The target was the methylated-DNA-[protein]-cysteine S-methyltransferase DNA binding domain-containing protein from Legionella.

Target sequence: MKINSLAKPIVSVFTTPWGRLQVKYDEHFVYCAHFTQNAGIAVKHALTNLIHSELTAYIANPHHRFQLPLKPQGSPFLQKVLNALLVIPVGRTLTYGELALKIQSSPRAVGQACKRNPLALFIPCHRIVGKNDLGGYMGSPAALTYKAALLAHECK

Starting minibinder sequence: MKEIIQELKKQIVGLFQIYHKLHEMEEKAGGKERREIQRMMRKVSRVKRALLDAFDEAQEIEANN

Computed backbone of the complex, before any changes:
């Protein structure tokens, strides 16, 4: 049987209780995810049902750890920050400073990297907060509603 | 089917990990070595697709029960 090697990355929109999640993926990797107000559908594709299944599991159980083939693109420093985010447990947070200490960086550099996280939700930058506030999310003040909702879900 | 779905997901995740590692190796390789890695990636992709098809079928069966 010939493998269909002509598959190109596609974009689907998945519904969650916190908002619509736009996800870019192909048959091998998940590249991007962000919350959006744009309408859309989940397109039938090789990974679509797996992505839906993983979202459903996290919705039902905040301690579910996503098992998806993530391939975030970006600088070596961005990759370092994203890898450090992945080890923050559900229900826990770190400050920008605390993460910065762990990876021998600065809070400002960590904050900039978090803004550029290509895989919102799946790579948990919502678990990084400011000392006295939530900090940012997705580089947008309007997106803080998503961050607050995700943190509330994870405290259950 | 719930237990079967979970086991299939476990196997699929394992194949994604193998594919990801092969992809990293392919990016660093050239010439004959790269072509050998690409051939292995195609073989892993066929197994992965078969498991994804089974996963989809199992989910459809469960949803109808």
């Amino acid at each position: 049987m010939k493998i269909n090697s002509l598959a190109k990355p596609i974009v689907s929109v998945f519904t969650t209780p916190w908002g619509r999640l736009q996800v870019k993926y192909d048959e091998h990797f998940v590249y991007c995810a962000h919350f959006t107000q744009n309408a859309g559908i989940a397109v039938k594709h090789a990974l679509t049902n797996l992505i839906h299944s993983e979202l459903t599991a996290y919705i039902a159980n905040p301690h579910h750890r996503f098992q998806l083939p993530l391939k975030p693109q970006g600088s070596p420093f961005l990759q370092k920050v994203l890898n450090a985010l992945l080890v923050i447990p559900v229900g826990r947070t770190l400050t920008y400073g605390e993460l910065a200490l762990k990876i021998q960086s600065s809070p400002r550099a960590v904050g900039q990297a978090c803004k550029r996280n290509p895989l919102a939700l799946f790579i948990p930058c919502h678990r990084i907060v400011g000392k006295n506030d939530l900090g940012g999310y997705m580089g947008s003040p309007a997106a803080l509603t998503y961050k607050a909702a995700l943190l509330a879900h994870e405290c259950k | 089917m719930k237990e079967i779905i979970q086991e299939l997901k476990k196997q699929i995740v394992g194949l994604f990990q193998i594919y990801h590692k092969l992809h990293e190796m392919e990016e660093k390789a050239g010439g004959k070595e790269r072509r050998e890695i690409q051939r292995m990636m195609r073989k892993v992709s066929r197994v992965k697709r078969a498991l994804l098809d089974a996963f989809d079928e199992a989910q459809e069966i469960e949803a109808n029960n």

All structures and effects on binding described here were computed, not measured.

The double mutation K9Y/R42K was predicted to diminish affinity sharply. In the starting design, the first template, K9 of the binder's first helix packed against target L50, hydrogen-bonded to S53 and formed a salt bridge with E54. The variant could not be placed reliably on the target. Tyrosine lacks the charge for that bridge, and R42 had no regular contact, making K9Y the likelier cause.

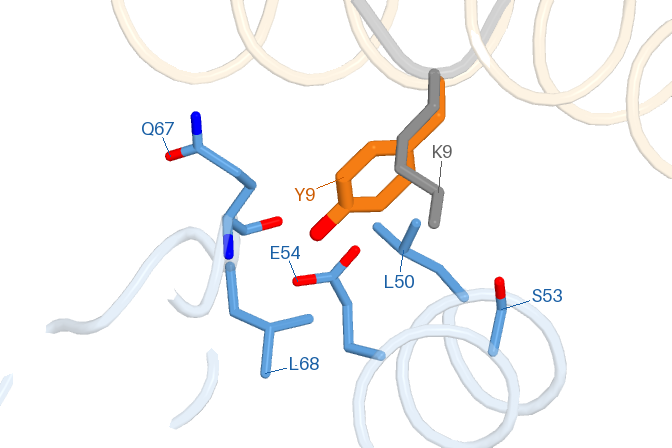
K9Y overlaid on the template's pose near target L50, S53 and E54, with the old side chain gray, the new one orange and target residues blue. Dashes in these pictures mark polar contacts in a single prediction; some don't hold up in repeat predictions, and the text doesn't count them.

The H20F/F55K/D56N variant, built from the same template, was predicted to be a much weaker binder. H20 had rested on target F29, while on the second helix F55 covered target N49 and L50, and D56 hydrogen-bonded to N49. No dependable binding mode remained. Placing a charge against leucine may have been costly, but the three effects could not be separated.

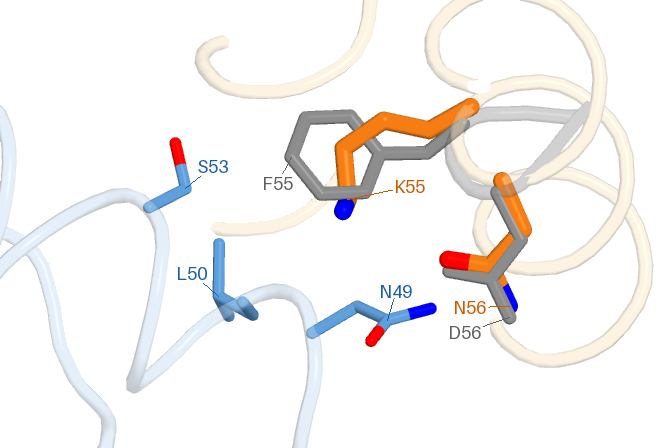
F55K and D56N overlaid on the template's pose beside target N49, L50 and S53.

For S45M/L52F/Q59F, the predicted outcome was a large loss of affinity. L52 had packed against target A46 and L47, whereas S45 and Q59 only grazed the target. All three side chains grew, so crowding could explain why no convincing complex emerged.

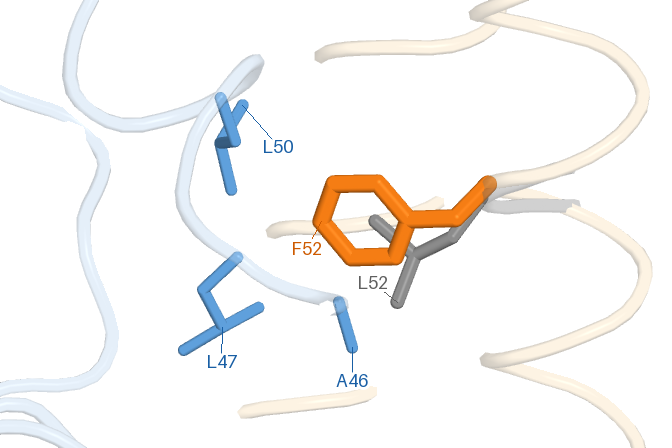
L52F overlaid on the template's pose near target A46, L47 and L50.

The single mutation D56T hurt predicted binding, and the binder's position became uncertain. Threonine is uncharged, branches close to the backbone and suits helices poorly, so it probably could not reproduce the packing and hydrogen bond of aspartate with target N49.

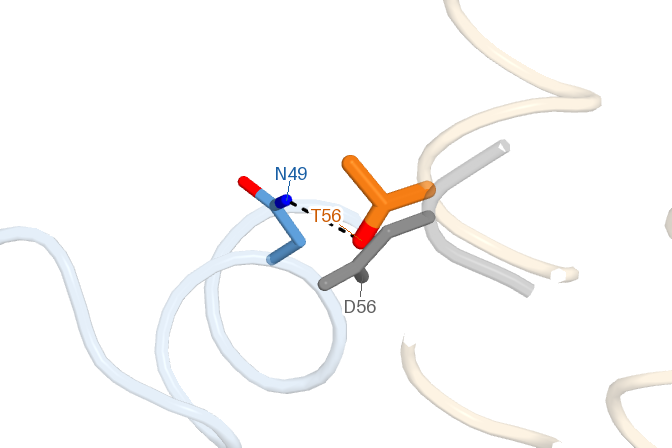
D56T beside target N49.

Introducing V13W into the first helix greatly raised predicted affinity. Valine had touched only target Q67, but tryptophan reached both Q67 and L68. Its broad indole ring presumably covered loop surface that the short valine left exposed. This design became the template.

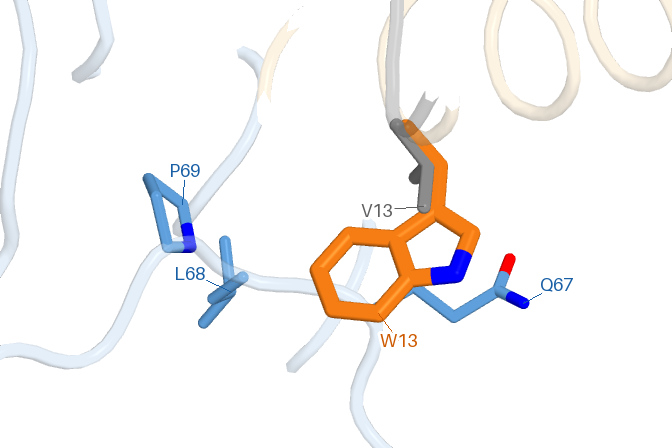
V13W beside target Q67, L68 and P69.

Binding was evaluated for Y19K/R42F/R46Q, which hurt it in the prediction. Y19 had hydrogen-bonded to target H28 and packed on H28 and F29, whereas lysine merely brushed H28. The packing of K9 on target L50 and the salt bridge from binder E27 to target K71 also disappeared. Positions 42 and 46 made no lasting contact before or after, which pointed to the lost tyrosine.

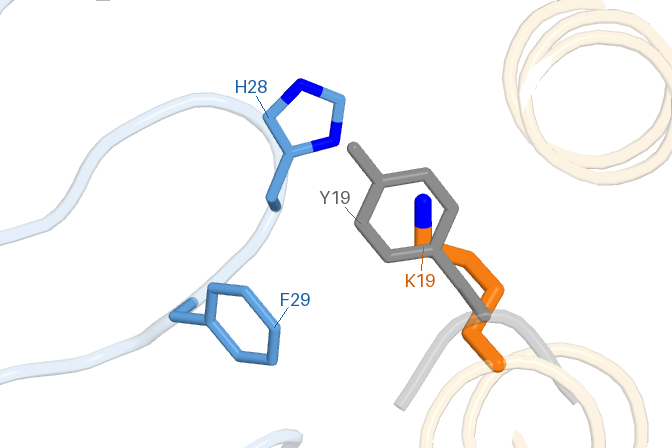
Y19K beside target H28 and F29.

R42Q/R46W/L52W seemed to diminish predicted affinity severely, leaving no trustworthy pose. Of the three original residues, only L52 had consistently touched the target. Both aromatic replacements there had now accompanied large losses, suggesting limited room beside target A46 and L47, although neither was tested alone.

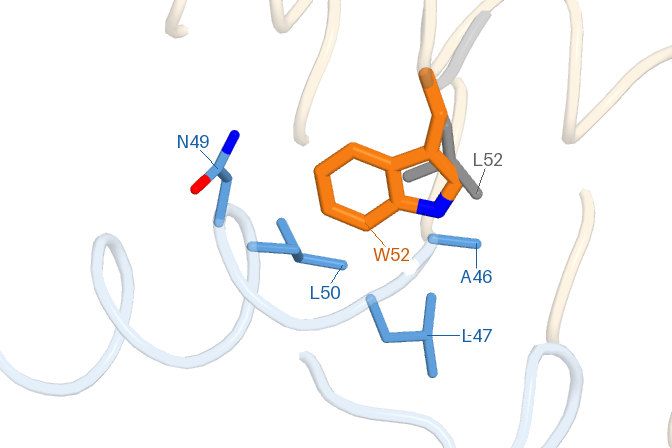
L52W overlaid on the template's pose near target A46, L47, N49 and L50.

The K48I variant was modelled as a far weaker binder than the template, with no well-defined placement. K48, on the second helix, had hydrogen-bonded to target H28. Isoleucine is shorter and has no side-chain donor, so the loss of this polar anchor was a plausible explanation.

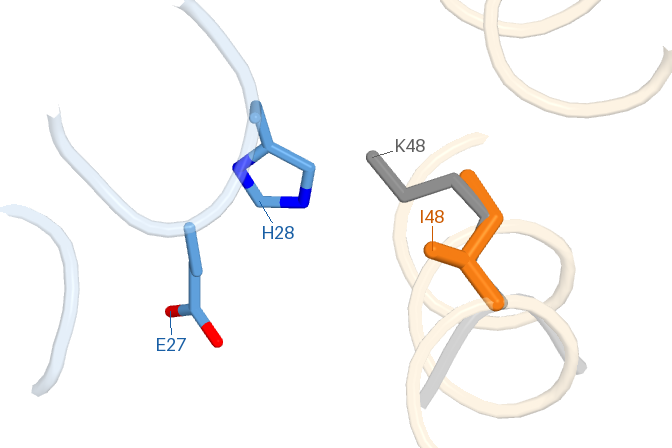
K48I beside target E27 and H28.

For H23D/R42N, the prediction was a gain of affinity. H23, on the first helix, had packed against target F29 and K71. Aspartate kept the F29 contact and formed a salt bridge with K71, while position 42 still had no steady partner. The charge pairing was the likely benefit, though it was not isolated. Both mutations entered the template.

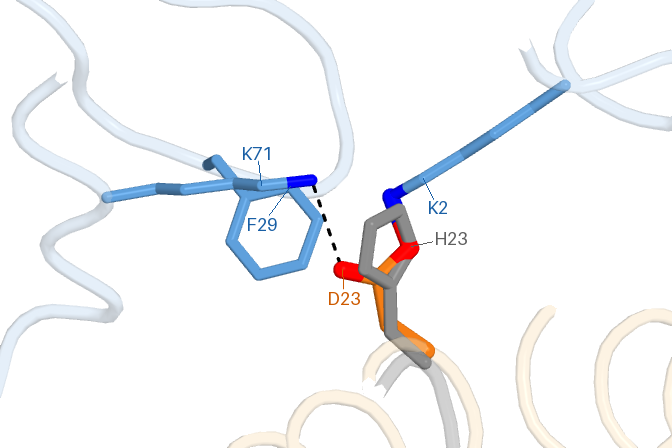
H23D with target K2, F29 and K71.

E26A made no appreciable difference to predicted binding. Neither glutamate nor alanine at this first-helix position held a contact with the target, so there was apparently little to lose or gain. The template kept E26.

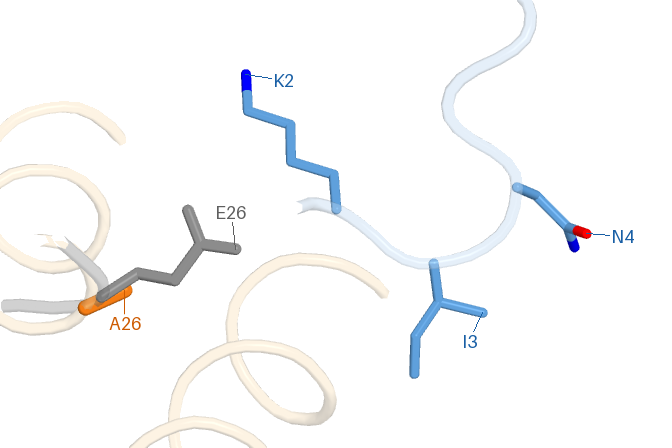
E26A with target K2, I3 and N4.

Introducing K9Y/Y19F/E27A lowered predicted affinity drastically, and the model found no reliable complex. The mutations removed the charge that paired with target E54, the hydroxyl available to target H28, and the binder carboxylate that paired with target K71. Their individual costs remained unknown.

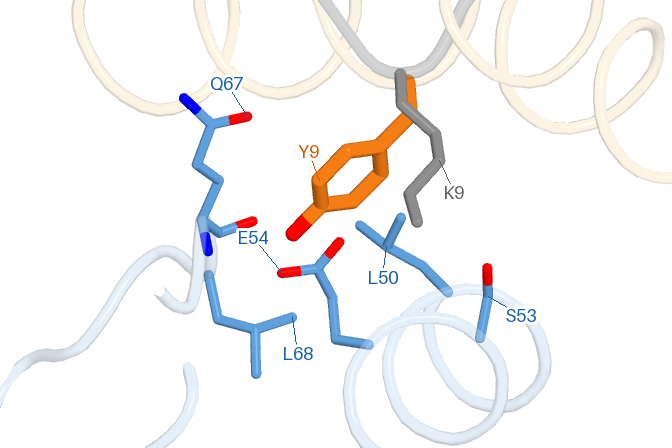
K9Y overlaid on the template's pose near target L50, S53 and E54.

Binding was computed for I12F/W13S/H20V, which hurt it badly and left the pose unresolved. Serine could hardly cover target Q67 and L68 as tryptophan had, and valine offered less reach than histidine toward target F29. Phenylalanine also added bulk where I12 had only skimmed target L50. Any of these changes could have contributed.

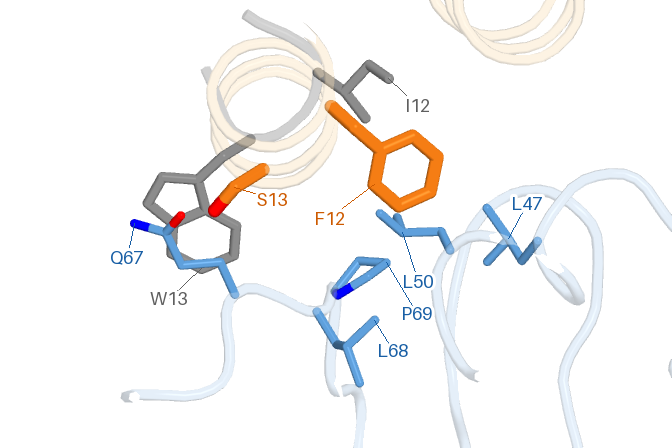
W13S and I12F overlaid on the template's pose near target L47, L50, Q67, L68 and P69.

W13F/E26I/F55A appeared in the model to diminish affinity greatly. F13 still packed on target Q67 and L68, and position 26 stayed out of contact. Alanine, however, lost the hold of F55 on target N49 and L50, and binder E27 lost its bridge to target K71. Truncating F55 was the most evident defect, although the smaller ring at 13 may also have mattered.

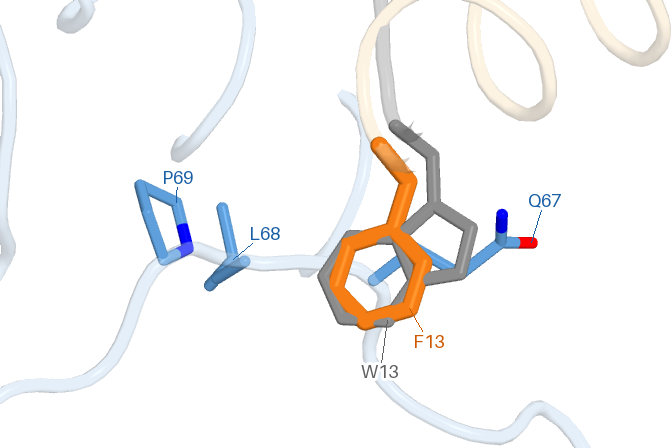
W13F beside target Q67, L68 and P69.

The E26D/M41N/F55L variant was predicted to bind much more weakly than the template. Leucine made only marginal contact with target L50, and the links from Y19 to target H28 and from binder E27 to target K71 were lost. Meanwhile, D26 and N41 reached target I3, K48 hydrogen-bonded to the backbone of target E27, and Q59 hydrogen-bonded to target S53. These additions evidently did not compensate.

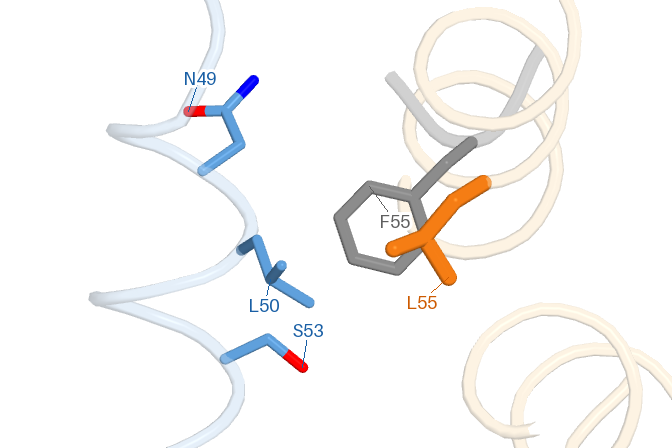
F55L beside target N49, L50 and S53.

For F16M/Q38R/Q59G, the computed outcome was a gain of affinity. F16, on the first helix, had packed on target L47, L50 and P69, and methionine retained only the latter two. Position 38 had no regular contact either way, and glycine gave up the faint contacts of Q59 with target N49 and S53. Flexible methionine may have fitted more comfortably, but the contacts did not explain the improvement. All three mutations joined the template.

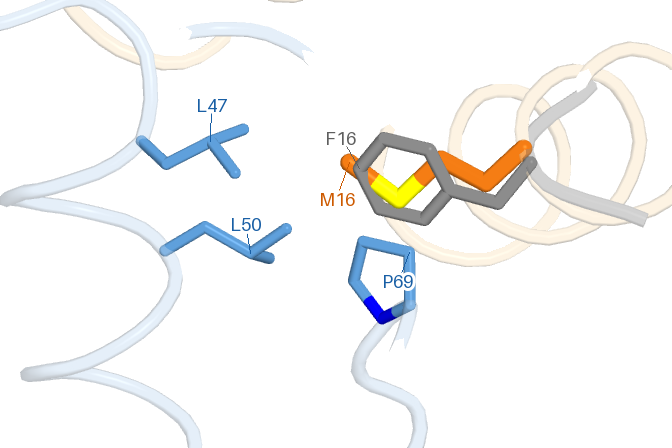
F16M beside target L47, L50 and P69.

I12L left predicted binding essentially unchanged. Isoleucine had only just reached target L50, and leucine made no steady contact, consistent with a peripheral position. The template retained I12.

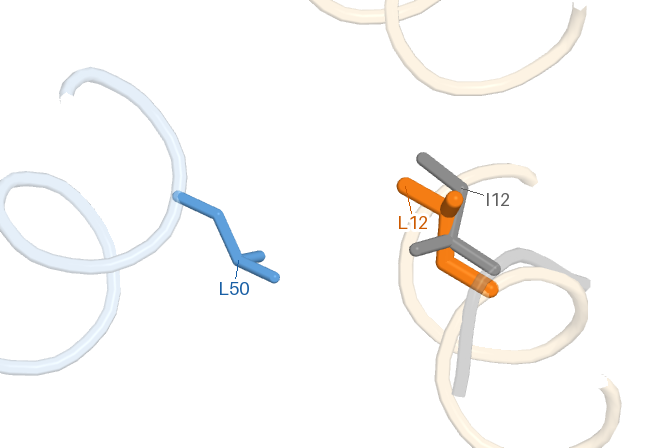
I12L near target L50.

Introducing F55Q strongly lowered predicted affinity. Where phenylalanine had packed on target N49 and L50, glutamine scarcely met L50. The packing of K9 on target L50 and of L52 on target L47 was lost too, suggesting that the ring helped seat both binder helices against this target helix.

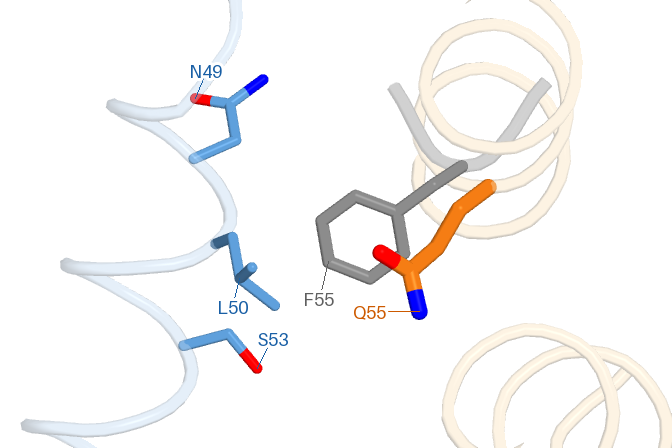
F55Q beside target N49, L50 and S53.

Binding was modelled for K9Y/W13N, which hurt it heavily and gave no credible pose. The pair removed the salt bridge to target E54 and the large ring over target Q67 and L68. Every design containing K9Y had suffered a large predicted loss, but always alongside other mutations.

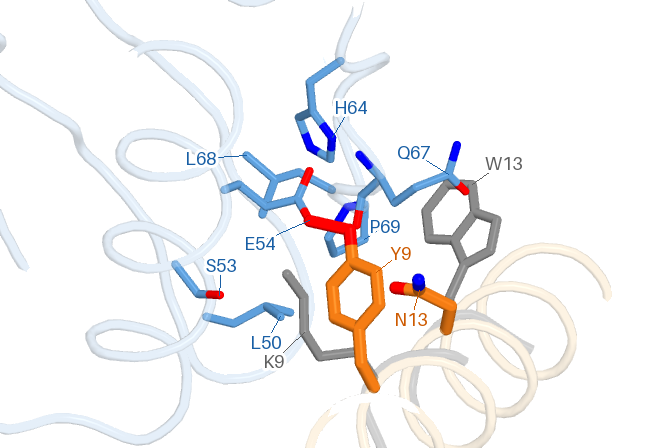
K9Y and W13N overlaid on the template's pose near target L50, S53, E54, Q67 and L68.

F55H seemed to diminish predicted affinity, though less than F55Q had. Histidine kept the packing on target L50 but lost N49, while K9 gained packing on target E54 and L52 on target L50. A flat ring apparently preserved part of the role of phenylalanine, with the smaller, more polar imidazole an incomplete substitute.

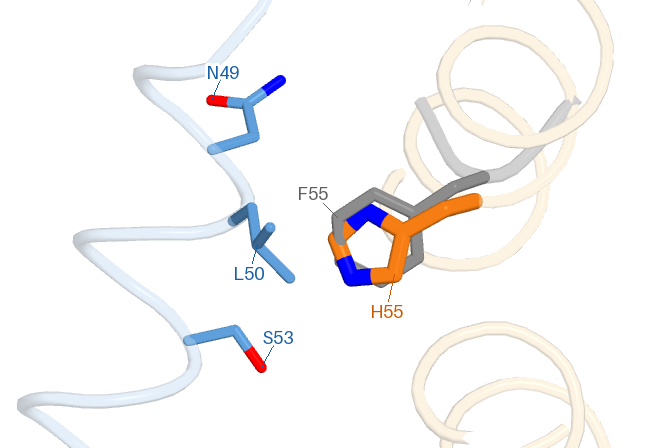
F55H beside target N49, L50 and S53.

The best design overall carried V13W, F16M, H23D, Q38R, R42N and Q59G. It had a confidently modelled interface and was predicted to bind far better than the starting design.

Final sequence: MKEIIQELKKQIWGLMQIYHKLDEMEEKAGGKERREIRRMMNKVSRVKRALLDAFDEAGEIEANN

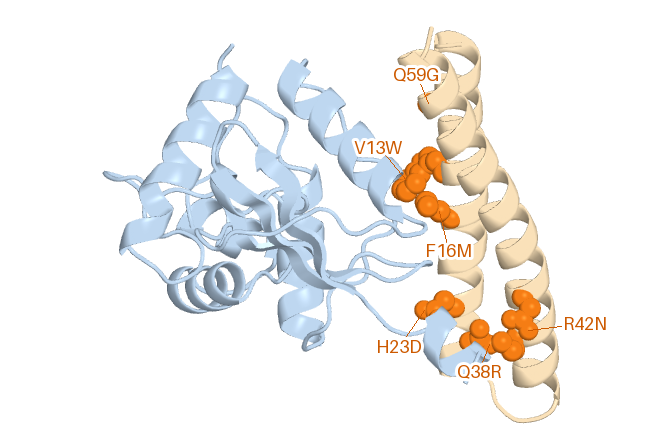
The final complex, with the target pale blue, the binder pale orange and side chains that differ from the start shown as orange spheres.

The predictions favored a binder that covered the target's L47–E54 helix and gripped the neighboring loops. Single mutations gave the clearest guidance: tryptophan at binder position 13 over target Q67 and L68, phenylalanine at 55 over N49 and L50, lysine at 48 for H28, and aspartate at 56 for N49. Combined mutations suggested lysine at 9 for E54, aspartate at 23 for K71, tyrosine at 19 against H28 and F29, and aliphatic side chains at 16 and 52, with methionine against L50 and P69 and leucine against L47. Binder H20 on target F29 and binder R49 paired with target E27 completed the interface, while positions 12 and 26 tolerated modest changes. The predictions argued against smaller or polar residues at 13 and 55, against removing the polar anchors and, more tentatively, against aromatic bulk at 9 and 52.